# Side-chain substitutions in a minibinder against a bacterial DUF6883 domain-containing protein

A surface that mixes charged and aromatic groups poses a double problem: a binder must cover the nonpolar parts while compensating any polar group that it takes away from water. The site considered here, on a bacterial DUF6883 domain-containing protein, sets lysines and arginines among tyrosines, valines and a phenylalanine.

Target sequence: MKLPNAEQLVVGREKIEDYLLNPTHRYGASKAHCFGQFGFRAEHWELLAQSLREHGQLHEVTKVKQSVFGPRYEVDGTLPAPDGRTPRVRTVWQHDRGQQLAPRLVTAYPLEEVEP

Starting design, an 88-residue minibinder: YKKLKKLVKILELYVEKGIITFKEAEEIVNAYLEAFGEEENEGLLYDGKKAEVLVYDKWIEGLVVRVTDENGNERIVIAMADDLEEAQ

Structure prediction before any mutation:
Amino acid sequence: MKLPNAEQLVVGREKIEDYLLNPTHRYGASKAHCFGQFGFRAEHWELLAQSLREHGQLHEVTKVKQSVFGPRYEVDGTLPAPDGRTPRVRTVWQHDRGQQLAPRLVTAYPLEEVEP
Amino acid sequence: YKKLKKLVKILELYVEKGIITFKEAEEIVNAYLEAFGEEENEGLLYDGKKAEVLVYDKWIEGLVVRVTDENGNERIVIAMADDLEEAQ
Repeated sequence: MKLPNAEQLVVGREKIEDYLLNPTHRYGASKAHCFGQFGFRAEHWELLAQSLREHGQLHEVTKVKQSVFGPRYEVDGTLPAPDGRTPRVRTVWQHDRGQQLAPRLVTAYPLEEVEP
Repeated sequence: YKKLKKLVKILELYVEKGIITFKEAEEIVNAYLEAFGEEENEGLLYDGKKAEVLVYDKWIEGLVVRVTDENGNERIVIAMADDLEEAQ
């Protein structure tokens, strides 16, 4: 099973700049600094955004949960990075109920420990 | 945990209706956790394993949970309120 409308996946600039590539974010699921270690940079936020959209397009859904907003999907698979590594990453997507839009990115994190 | 679960679900409904933002839900849930988190975490389980809710996080739009397995190994998971339950 693949994400619905995967060609139109949404990744918000704020998710990239203020969360995923923000080194000062400190809550327990925050692996945002690790994407920087793979060579992603906030000043080129579009590159990570496109990589995450391609991740959601390429790999299959591994889990579906229901929320008040609609279904929430987990997608596991490799994400090629600027430094040449291909870490396994989980992307998490929310498909908001009542809209015809594609899912939007909630978060992403590597599935294995990151070496500098 | 019934109180925290109900709080989170009501606040998420208000976010869905546009009454509050995820930032406001985060602030409210985390203030509640500072006051009552120890009580809410008593006997709490995720997938049958000991769990502790750490925070509600606006970016994750959900709960950050520490899960401890039978060997004492800890991991961090992302959970929705329905993913957790009280033992017994």

All structures are computed, and the effect of each change is judged from the predicted complex rather than measured. Each step modifies the working design, the best found so far, and is compared with it. Substitutions carry forward only where stated.

## Step 1. Positions 22, 59 and 78

The binder substitutions are Phe22 to Tyr, Trp59 to Phe and Ile78 to Arg. Phe22, in helix 2, touches target Phe69, and Ile78, in strand 4, touches target Tyr109. The loop residue Trp59 lies across target Glu14, Lys15, Asp18, Tyr19 and His25.

Predicted affinity decreases sharply. The binder cannot be placed reliably, so no contacts are available to explain the loss. Adding arginine beside a basic surface is one possible cause.

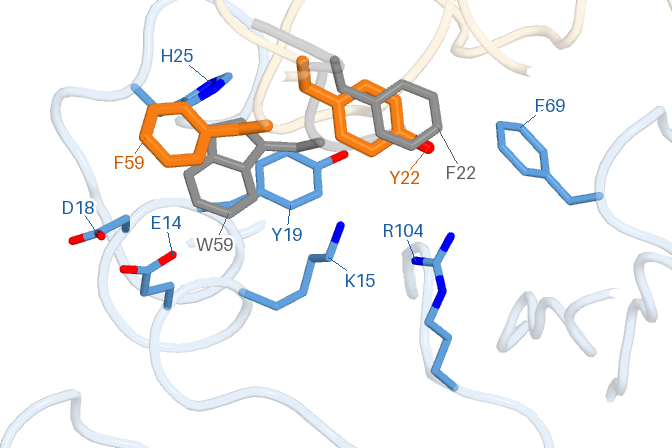
Binder Trp59 to Phe and Phe22 to Tyr near target Lys15, Tyr19, His25 and Phe69, with old side chains gray, new ones orange and target residues blue. Throughout, dashed lines are the polar contacts of just the one model drawn; only those that persist from model to model count as bonds in the text.

## Step 2. Positions 59, 60 and 80

Three binder loop residues change: Trp59 to Asn, Ile60 to Val and Met80 to Leu. Trp59 covers the patch around target Tyr19, Ile60 has a backbone hydrogen bond with target Arg72, and Met80 rests against target Lys65, Ser67 and Arg72.

The combination is predicted to be harmless, but offers no gain and is not kept. Asn59 hydrogen-bonds to target His25, Val60 meets target Tyr19 and Thr107, and Leu80 retains methionine's partners. New contacts may offset the missing indole ring.

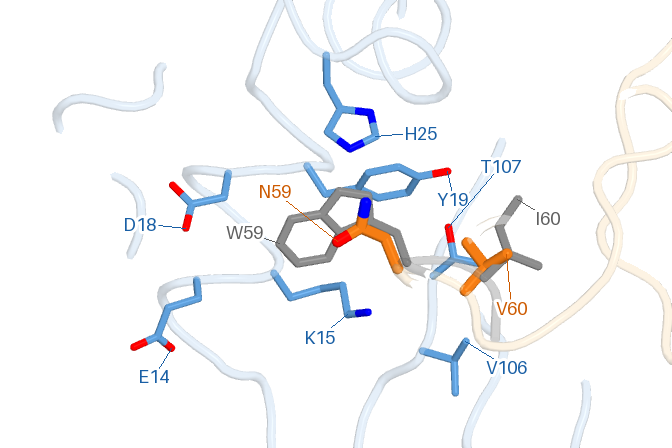
Binder Trp59 to Asn and Ile60 to Val near target Tyr19, His25 and Thr107.

## Step 3. Positions 16 and 55

The binder receives Glu16 to Phe in helix 1 and Val55 to Tyr in strand 2. The old residues touch target Phe69 and Tyr27, respectively.

The modelled interface improves, and both substitutions are kept. Phe16 contacts target Phe69 and Arg97, while Tyr55 lies against target Arg26 and Tyr27 and hydrogen-bonds to the latter's backbone. Rings suit both aromatic neighbours and the flat end of arginine, so either substitution could contribute.

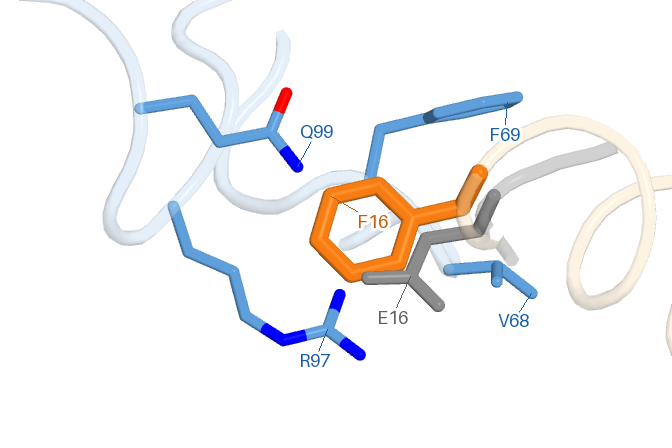
Binder Glu16 to Phe beside target Val68, Phe69 and Arg97.

## Step 4. Positions 60 and 61

The binder substitutions are Ile60 to Pro and Glu61 to Met. Ile60 now touches target Tyr19 and Tyr27. Glu61, in strand 3, forms salt bridges with target Lys15, Arg72 and Arg104.

The pair is expected to reduce affinity greatly, and no dependable binding geometry emerges. Methionine cannot balance the basic cluster, and proline may distort the loop, but their effects are not separable here.

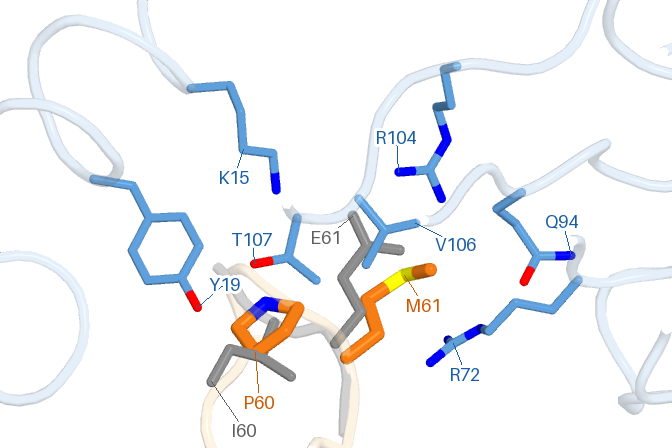
Binder Glu61 to Met and Ile60 to Pro near target Lys15, Arg72 and Arg104.

## Step 5. Positions 57 and 59

This step combines binder Asp57 to His and Trp59 to His. Asp57, in strand 2, hydrogen-bonds to target His25, part of the patch that Trp59 covers.

The result is computed to be strongly unfavorable. Both histidines touch target Tyr19, and neither engages target His25. Losing that interaction, together with an acid near a basic surface, plausibly accounts for the decline.

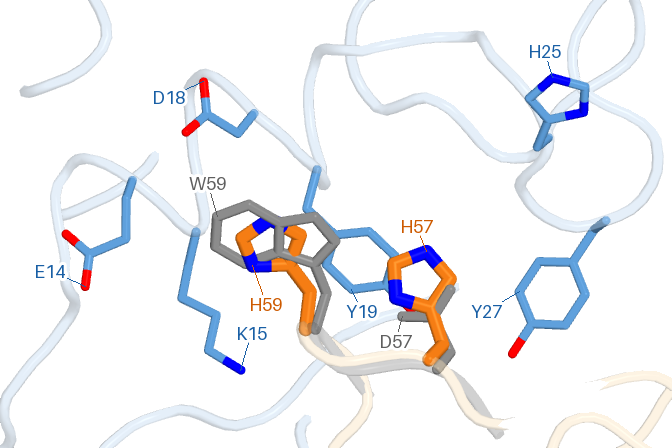
Binder Trp59 to His and Asp57 to His near target Tyr19, His25 and Tyr27.

## Step 6. Positions 13, 57 and 78

The binder receives Leu13 to Glu, Asp57 to Glu and Ile78 to Glu. Leu13, in helix 1, touches target Val68, Asp57 bonds to target His25, and Ile78 meets target Tyr27 and Tyr109.

Predicted affinity increases, and all three enter the working design. Each keeps its partners and adds a salt bridge: Glu13 to target Arg97, Glu57 to target Arg26 and Glu78 to target Lys31. Glu78 also hydrogen-bonds to target Tyr27 and Thr107. Better charge complementarity is the likely shared reason.

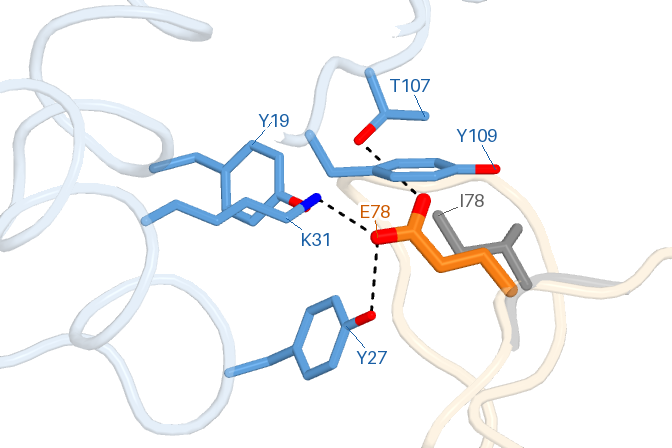
Binder Ile78 to Glu among target Tyr27, Lys31, Thr107 and Tyr109.

## Step 7. Positions 26, 60 and 80

The binder substitutions are Glu26 to Ile, Ile60 to Leu and Met80 to Leu. Glu26, in helix 2, pairs with target Arg26. Ile60 touches target Tyr19, Tyr27 and Thr107, and Met80 touches target Lys65, Ser67 and Arg72.

The modelled interface deteriorates. Ile26 has no lasting contact, Leu60 leaves target Tyr19, and binder Glu61 loses its bridge to target Lys15. Since Leu80 keeps the same neighbours, the lost ion pairs seem a likelier cause.

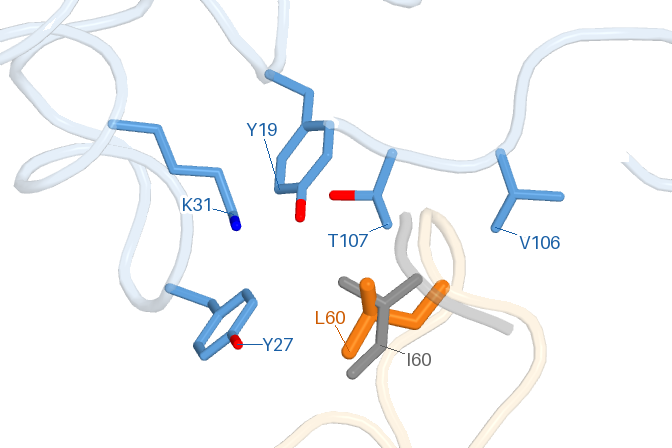
Binder Ile60 to Leu near target Tyr19, Tyr27 and Thr107.

## Step 8. Positions 13 and 78

Binder Glu13 to Tyr is paired with Glu78 to Leu. The glutamates form salt bridges with target Arg97 and Lys31, respectively.

These substitutions are predicted to be harmful. Tyr13 retains only target Val68, and Leu78 only target Tyr109. Nonpolar contact apparently cannot replace the bridges and the hydrogen bonds of Glu78.

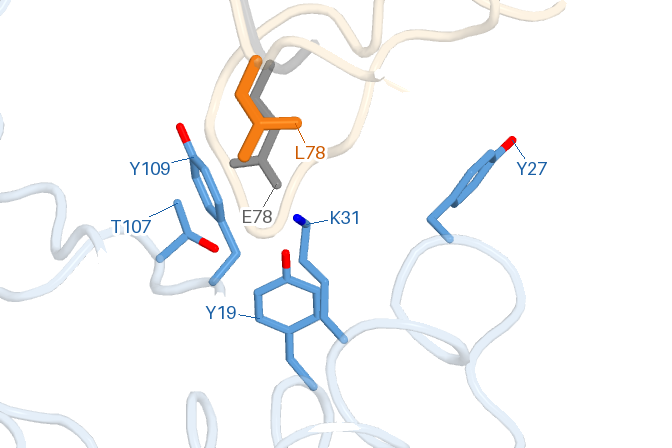
Binder Glu78 to Leu among target Tyr27, Lys31, Thr107 and Tyr109.

## Step 9. Positions 53, 57 and 60

The binder receives Val53 to Ile, Glu57 to Asp and Ile60 to Val. Val53, in strand 2, has no persistent partner on the target. Glu57 engages target His25, Arg26 and Tyr27, and Ile60 meets target Tyr19, Tyr27 and Thr107.

Predicted affinity decreases. Ile53 gains no contact, Asp57 only grazes target His25 and Tyr27, and Val60 keeps just target Tyr27. The shorter acid probably lacks the reach for target Arg26.

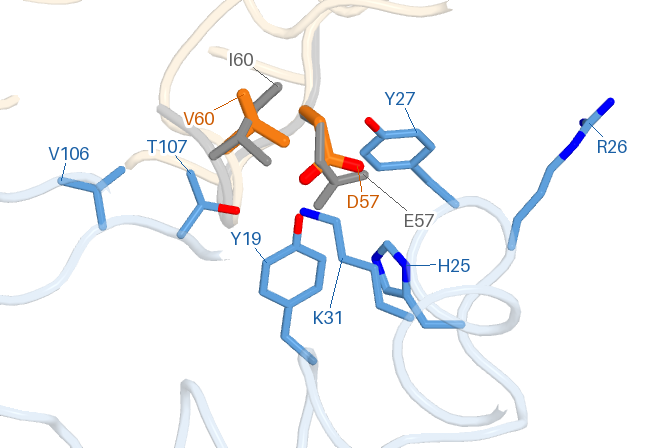
Binder Ile60 to Val and Glu57 to Asp near target His25, Arg26 and Tyr27.

## Step 10. Positions 12 and 16

Binder helix 1 receives Glu12 to Ile and Phe16 to Val. Glu12 lies against target Val68 and Phe69, and Phe16 against target Phe69 and Arg97.

The modelled interface deteriorates markedly. Both new residues touch target Val68 and Phe69, but target Arg97 loses the ring and its bridge to binder Glu13. Binder Glu61 also loses its bridge to target Lys15. Short, beta-branched side chains may cover this patch poorly and suit the helix less well.

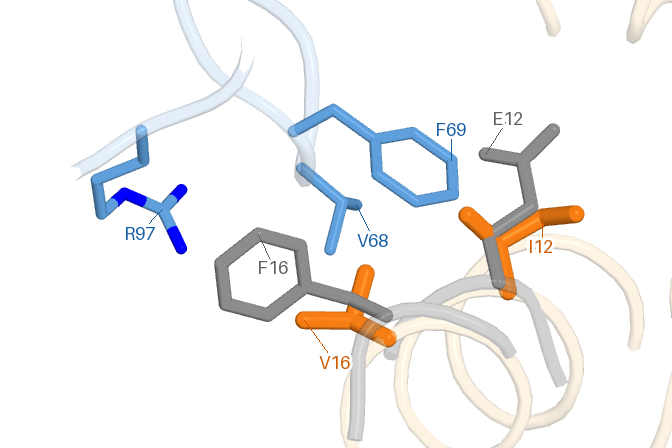
Binder Phe16 to Val and Glu12 to Ile beside target Val68, Phe69 and Arg97.

## Step 11. Positions 12 and 78

The binder substitutions are Glu12 to Gln and Glu78 to Ile. Glu12 touches target Val68 and Phe69, while Glu78 links target Tyr27, Lys31, Thr107 and Tyr109.

This pair is expected to reduce affinity. Gln12 preserves its neighbours, whereas Ile78 retains only target Tyr109. As in step 8, the missing polar network is the likely cost.

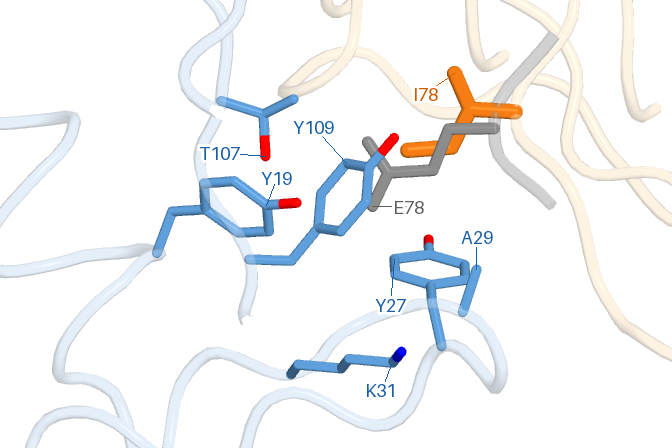
Binder Glu78 to Ile among target Tyr27, Lys31, Thr107 and Tyr109.

## Step 12. Positions 26 and 61

Binder Glu26 to Ile accompanies Glu61 to Met. Glu26 pairs with target Arg26, and Glu61 with target Lys15, Arg72 and Arg104.

Predicted affinity decreases steeply. Ile26 disengages, and Met61 touches target Phe69, Gln94, Arg104 and Val106 without balancing any charge. The drop exceeds that of step 7, which shares Ile26, suggesting that the basic cluster needs an acid.

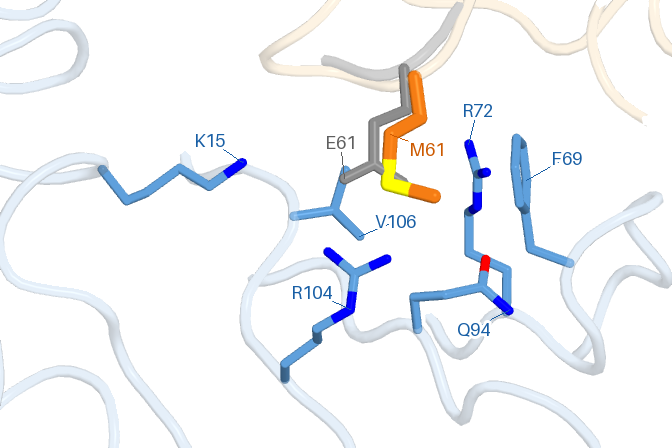
Binder Glu61 to Met near target Lys15, Phe69, Arg72 and Arg104.

## Step 13. Positions 26 and 83

The binder receives Glu26 to Lys and Asp83 to Ser. Glu26 forms a salt bridge with target Arg26, as the loop residue Asp83 does with target Lys65.

The combination is computed to be unfavorable. Lys26 finds no stable partner and may be repelled by target Arg26. Ser83 hydrogen-bonds to target Lys65, probably a poor exchange for an ion pair.

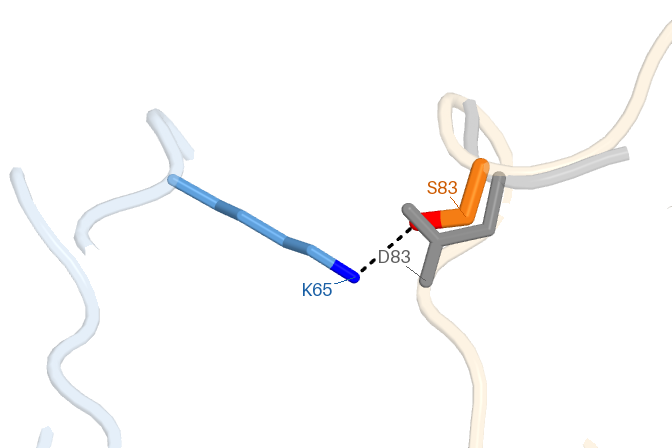
Binder Asp83 to Ser beside target Lys65.

## Step 14. Positions 61 and 82

The binder substitutions are Glu61 to Asp and Asp82 to Asn. Glu61 bridges target Lys15, Arg72 and Arg104, while Asp82, in a loop, merely brushes target Gln66.

The modelled interface deteriorates. Asp61 keeps a salt bridge only with target Arg104, and Asn82 has no consistent contact. Length thus appears to matter at position 61, as well as charge.

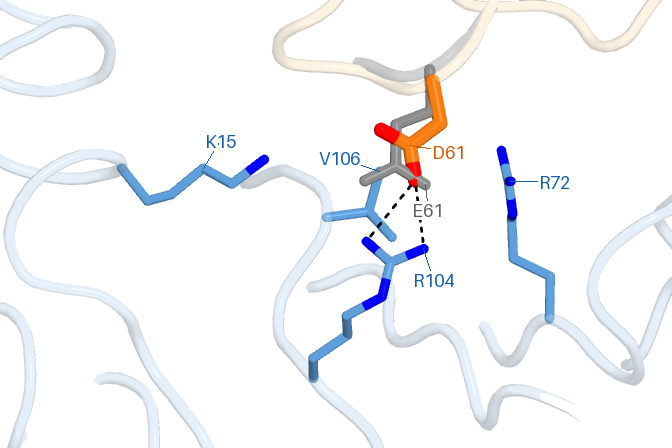
Binder Glu61 to Asp among target Lys15, Arg72, Arg104 and Val106.

## Step 15. Positions 12 and 83

This step combines binder Glu12 to Asp and Asp83 to Glu. Glu12 rests on target Val68 and Phe69, and Asp83 pairs with target Lys65.

Predicted affinity is essentially unchanged, and the working design stands. Both new acids reproduce the old contacts, suggesting that these positions tolerate either length.

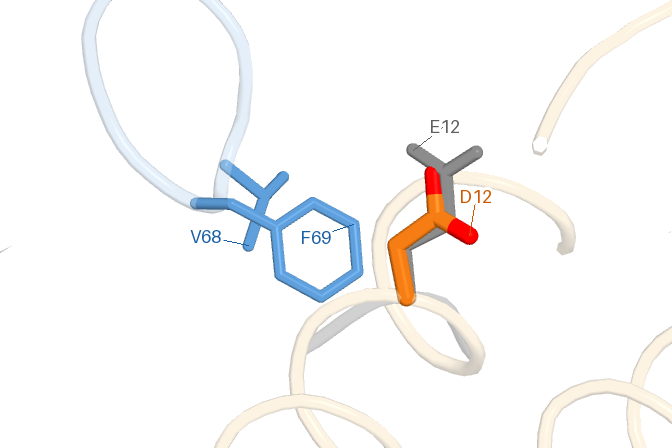
Binder Glu12 to Asp beside target Val68 and Phe69.

## Step 16. Positions 57 and 60

Binder Glu57 to Asp and Ile60 to Val recur, now with Val53 intact. Glu57 engages target His25, Arg26 and Tyr27, and Ile60 touches target Tyr19, Tyr27 and Thr107.

The pair is predicted to be harmful. Asp57 again lacks the salt bridge and hydrogen bond, and Val60 meets only target Tyr27. The loss in step 9 therefore does not require Ile53.

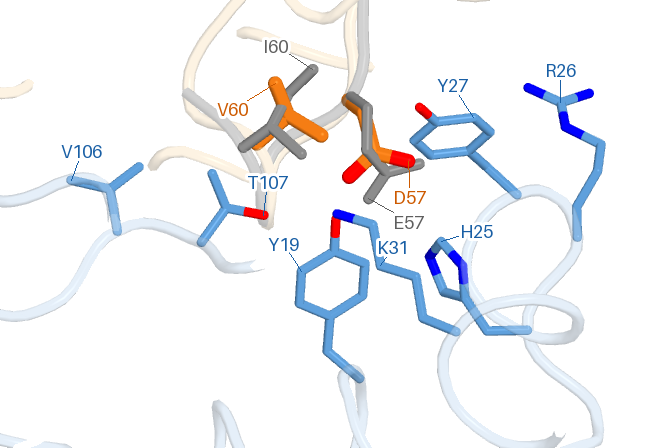
Binder Ile60 to Val and Glu57 to Asp near target Tyr19, His25, Arg26 and Tyr27.

## Step 17. Positions 59 and 60

The binder loop receives Trp59 to Asp and Ile60 to Val. Trp59 spans target Glu14, Lys15, Asp18, Tyr19 and His25, and Ile60 touches target Tyr19, Tyr27 and Thr107.

These substitutions are expected to enhance affinity, and both are kept. Asp59 hydrogen-bonds to target His25 while retaining target Tyr19 and a backbone hydrogen bond with target Lys15. Val60 touches only target Tyr27. A small acid may suit this largely basic site better than an indole. Valine's presence here also points to Asp57 as the liability in step 16.

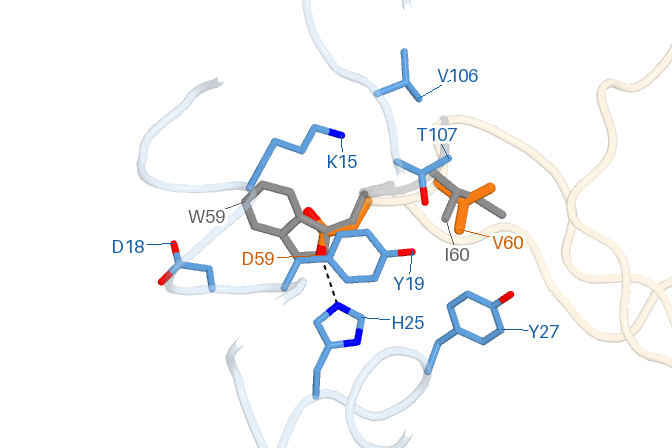
Binder Trp59 to Asp and Ile60 to Val near target Lys15, Tyr19, His25 and Tyr27.

## Step 18. Positions 60 and 80

The binder substitutions are Val60 to Asn and Met80 to Asp. Val60 touches target Tyr27, and Met80 lies along target Lys65, Ser67 and Arg72.

The result is computed to be highly unfavorable, and the binder's placement becomes uncertain. One or both positions may need a nonpolar side chain despite the nearby positive charges, although no contacts can confirm this.

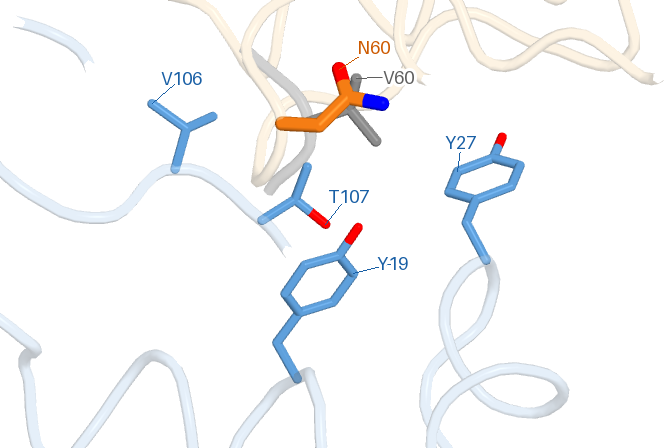
Binder Val60 to Asn near target Tyr19, Tyr27, Val106 and Thr107.

## Step 19. Positions 1 and 52

The binder receives Tyr1 to Met at its amino terminus and Glu52 to Lys in strand 2. Neither old residue maintains contact with the target.

The pair is predicted to be helpful and is kept. The new residues likewise form no lasting contacts, so the interface does not explain the gain.

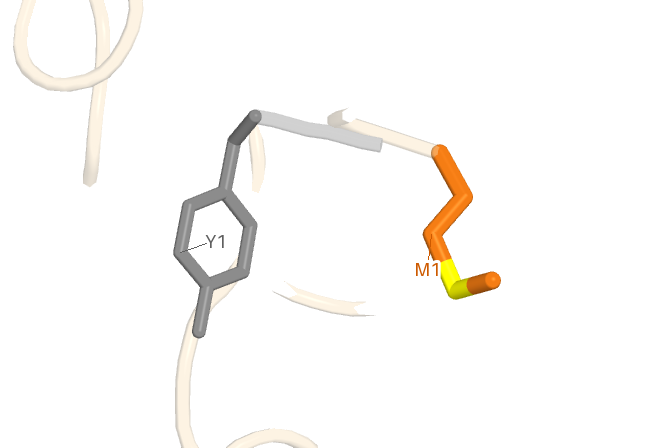
Binder Tyr1 to Met, with the old binder laid onto the new pose and no target residue close enough to draw.

## The final design

The design from step 19 is the best overall, with predicted affinity far above that of the start. It carries Met1, Glu13, Phe16, Lys52, Tyr55, Glu57, Asp59, Val60 and Glu78.

Final sequence: MKKLKKLVKILEEYVFKGIITFKEAEEIVNAYLEAFGEEENEGLLYDGKKAKVLYYEKDVEGLVVRVTDENGNERIVEAMADDLEEAQ

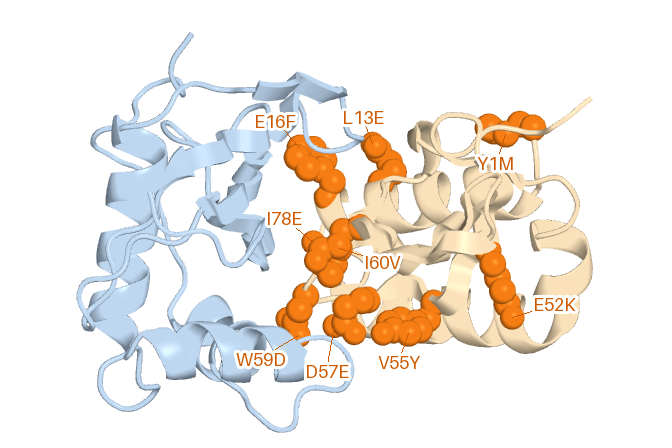
The whole final complex, with the target pale blue, the binder pale orange and side chains that differ from the start as orange spheres.

## What this target wants from a binder

The predictions favor acids that reach the target's basic groups. Binder Glu61 serves target Lys15, Arg72 and Arg104, Glu57 serves target His25 and Arg26, and Glu78 links target Tyr27, Lys31 and Thr107. Acids at binder positions 13, 26 and 83 add further bridges, and a small hydrogen-bond acceptor at 59 suits target His25.

They also favor nonpolar cover between these charges: binder Val15, Phe16 and Phe22 around target Phe69, Tyr55 and an aliphatic residue at 60 against target Tyr27, and Met80 along target Lys65 and Arg72.

The changes to avoid, judged from combined substitutions, are shortening the acids at binder positions 57 and 61, removing those at 26, 61 or 78, placing histidines at both 57 and 59, putting beta-branched residues at 12 and 16, and making 60 and 80 polar together.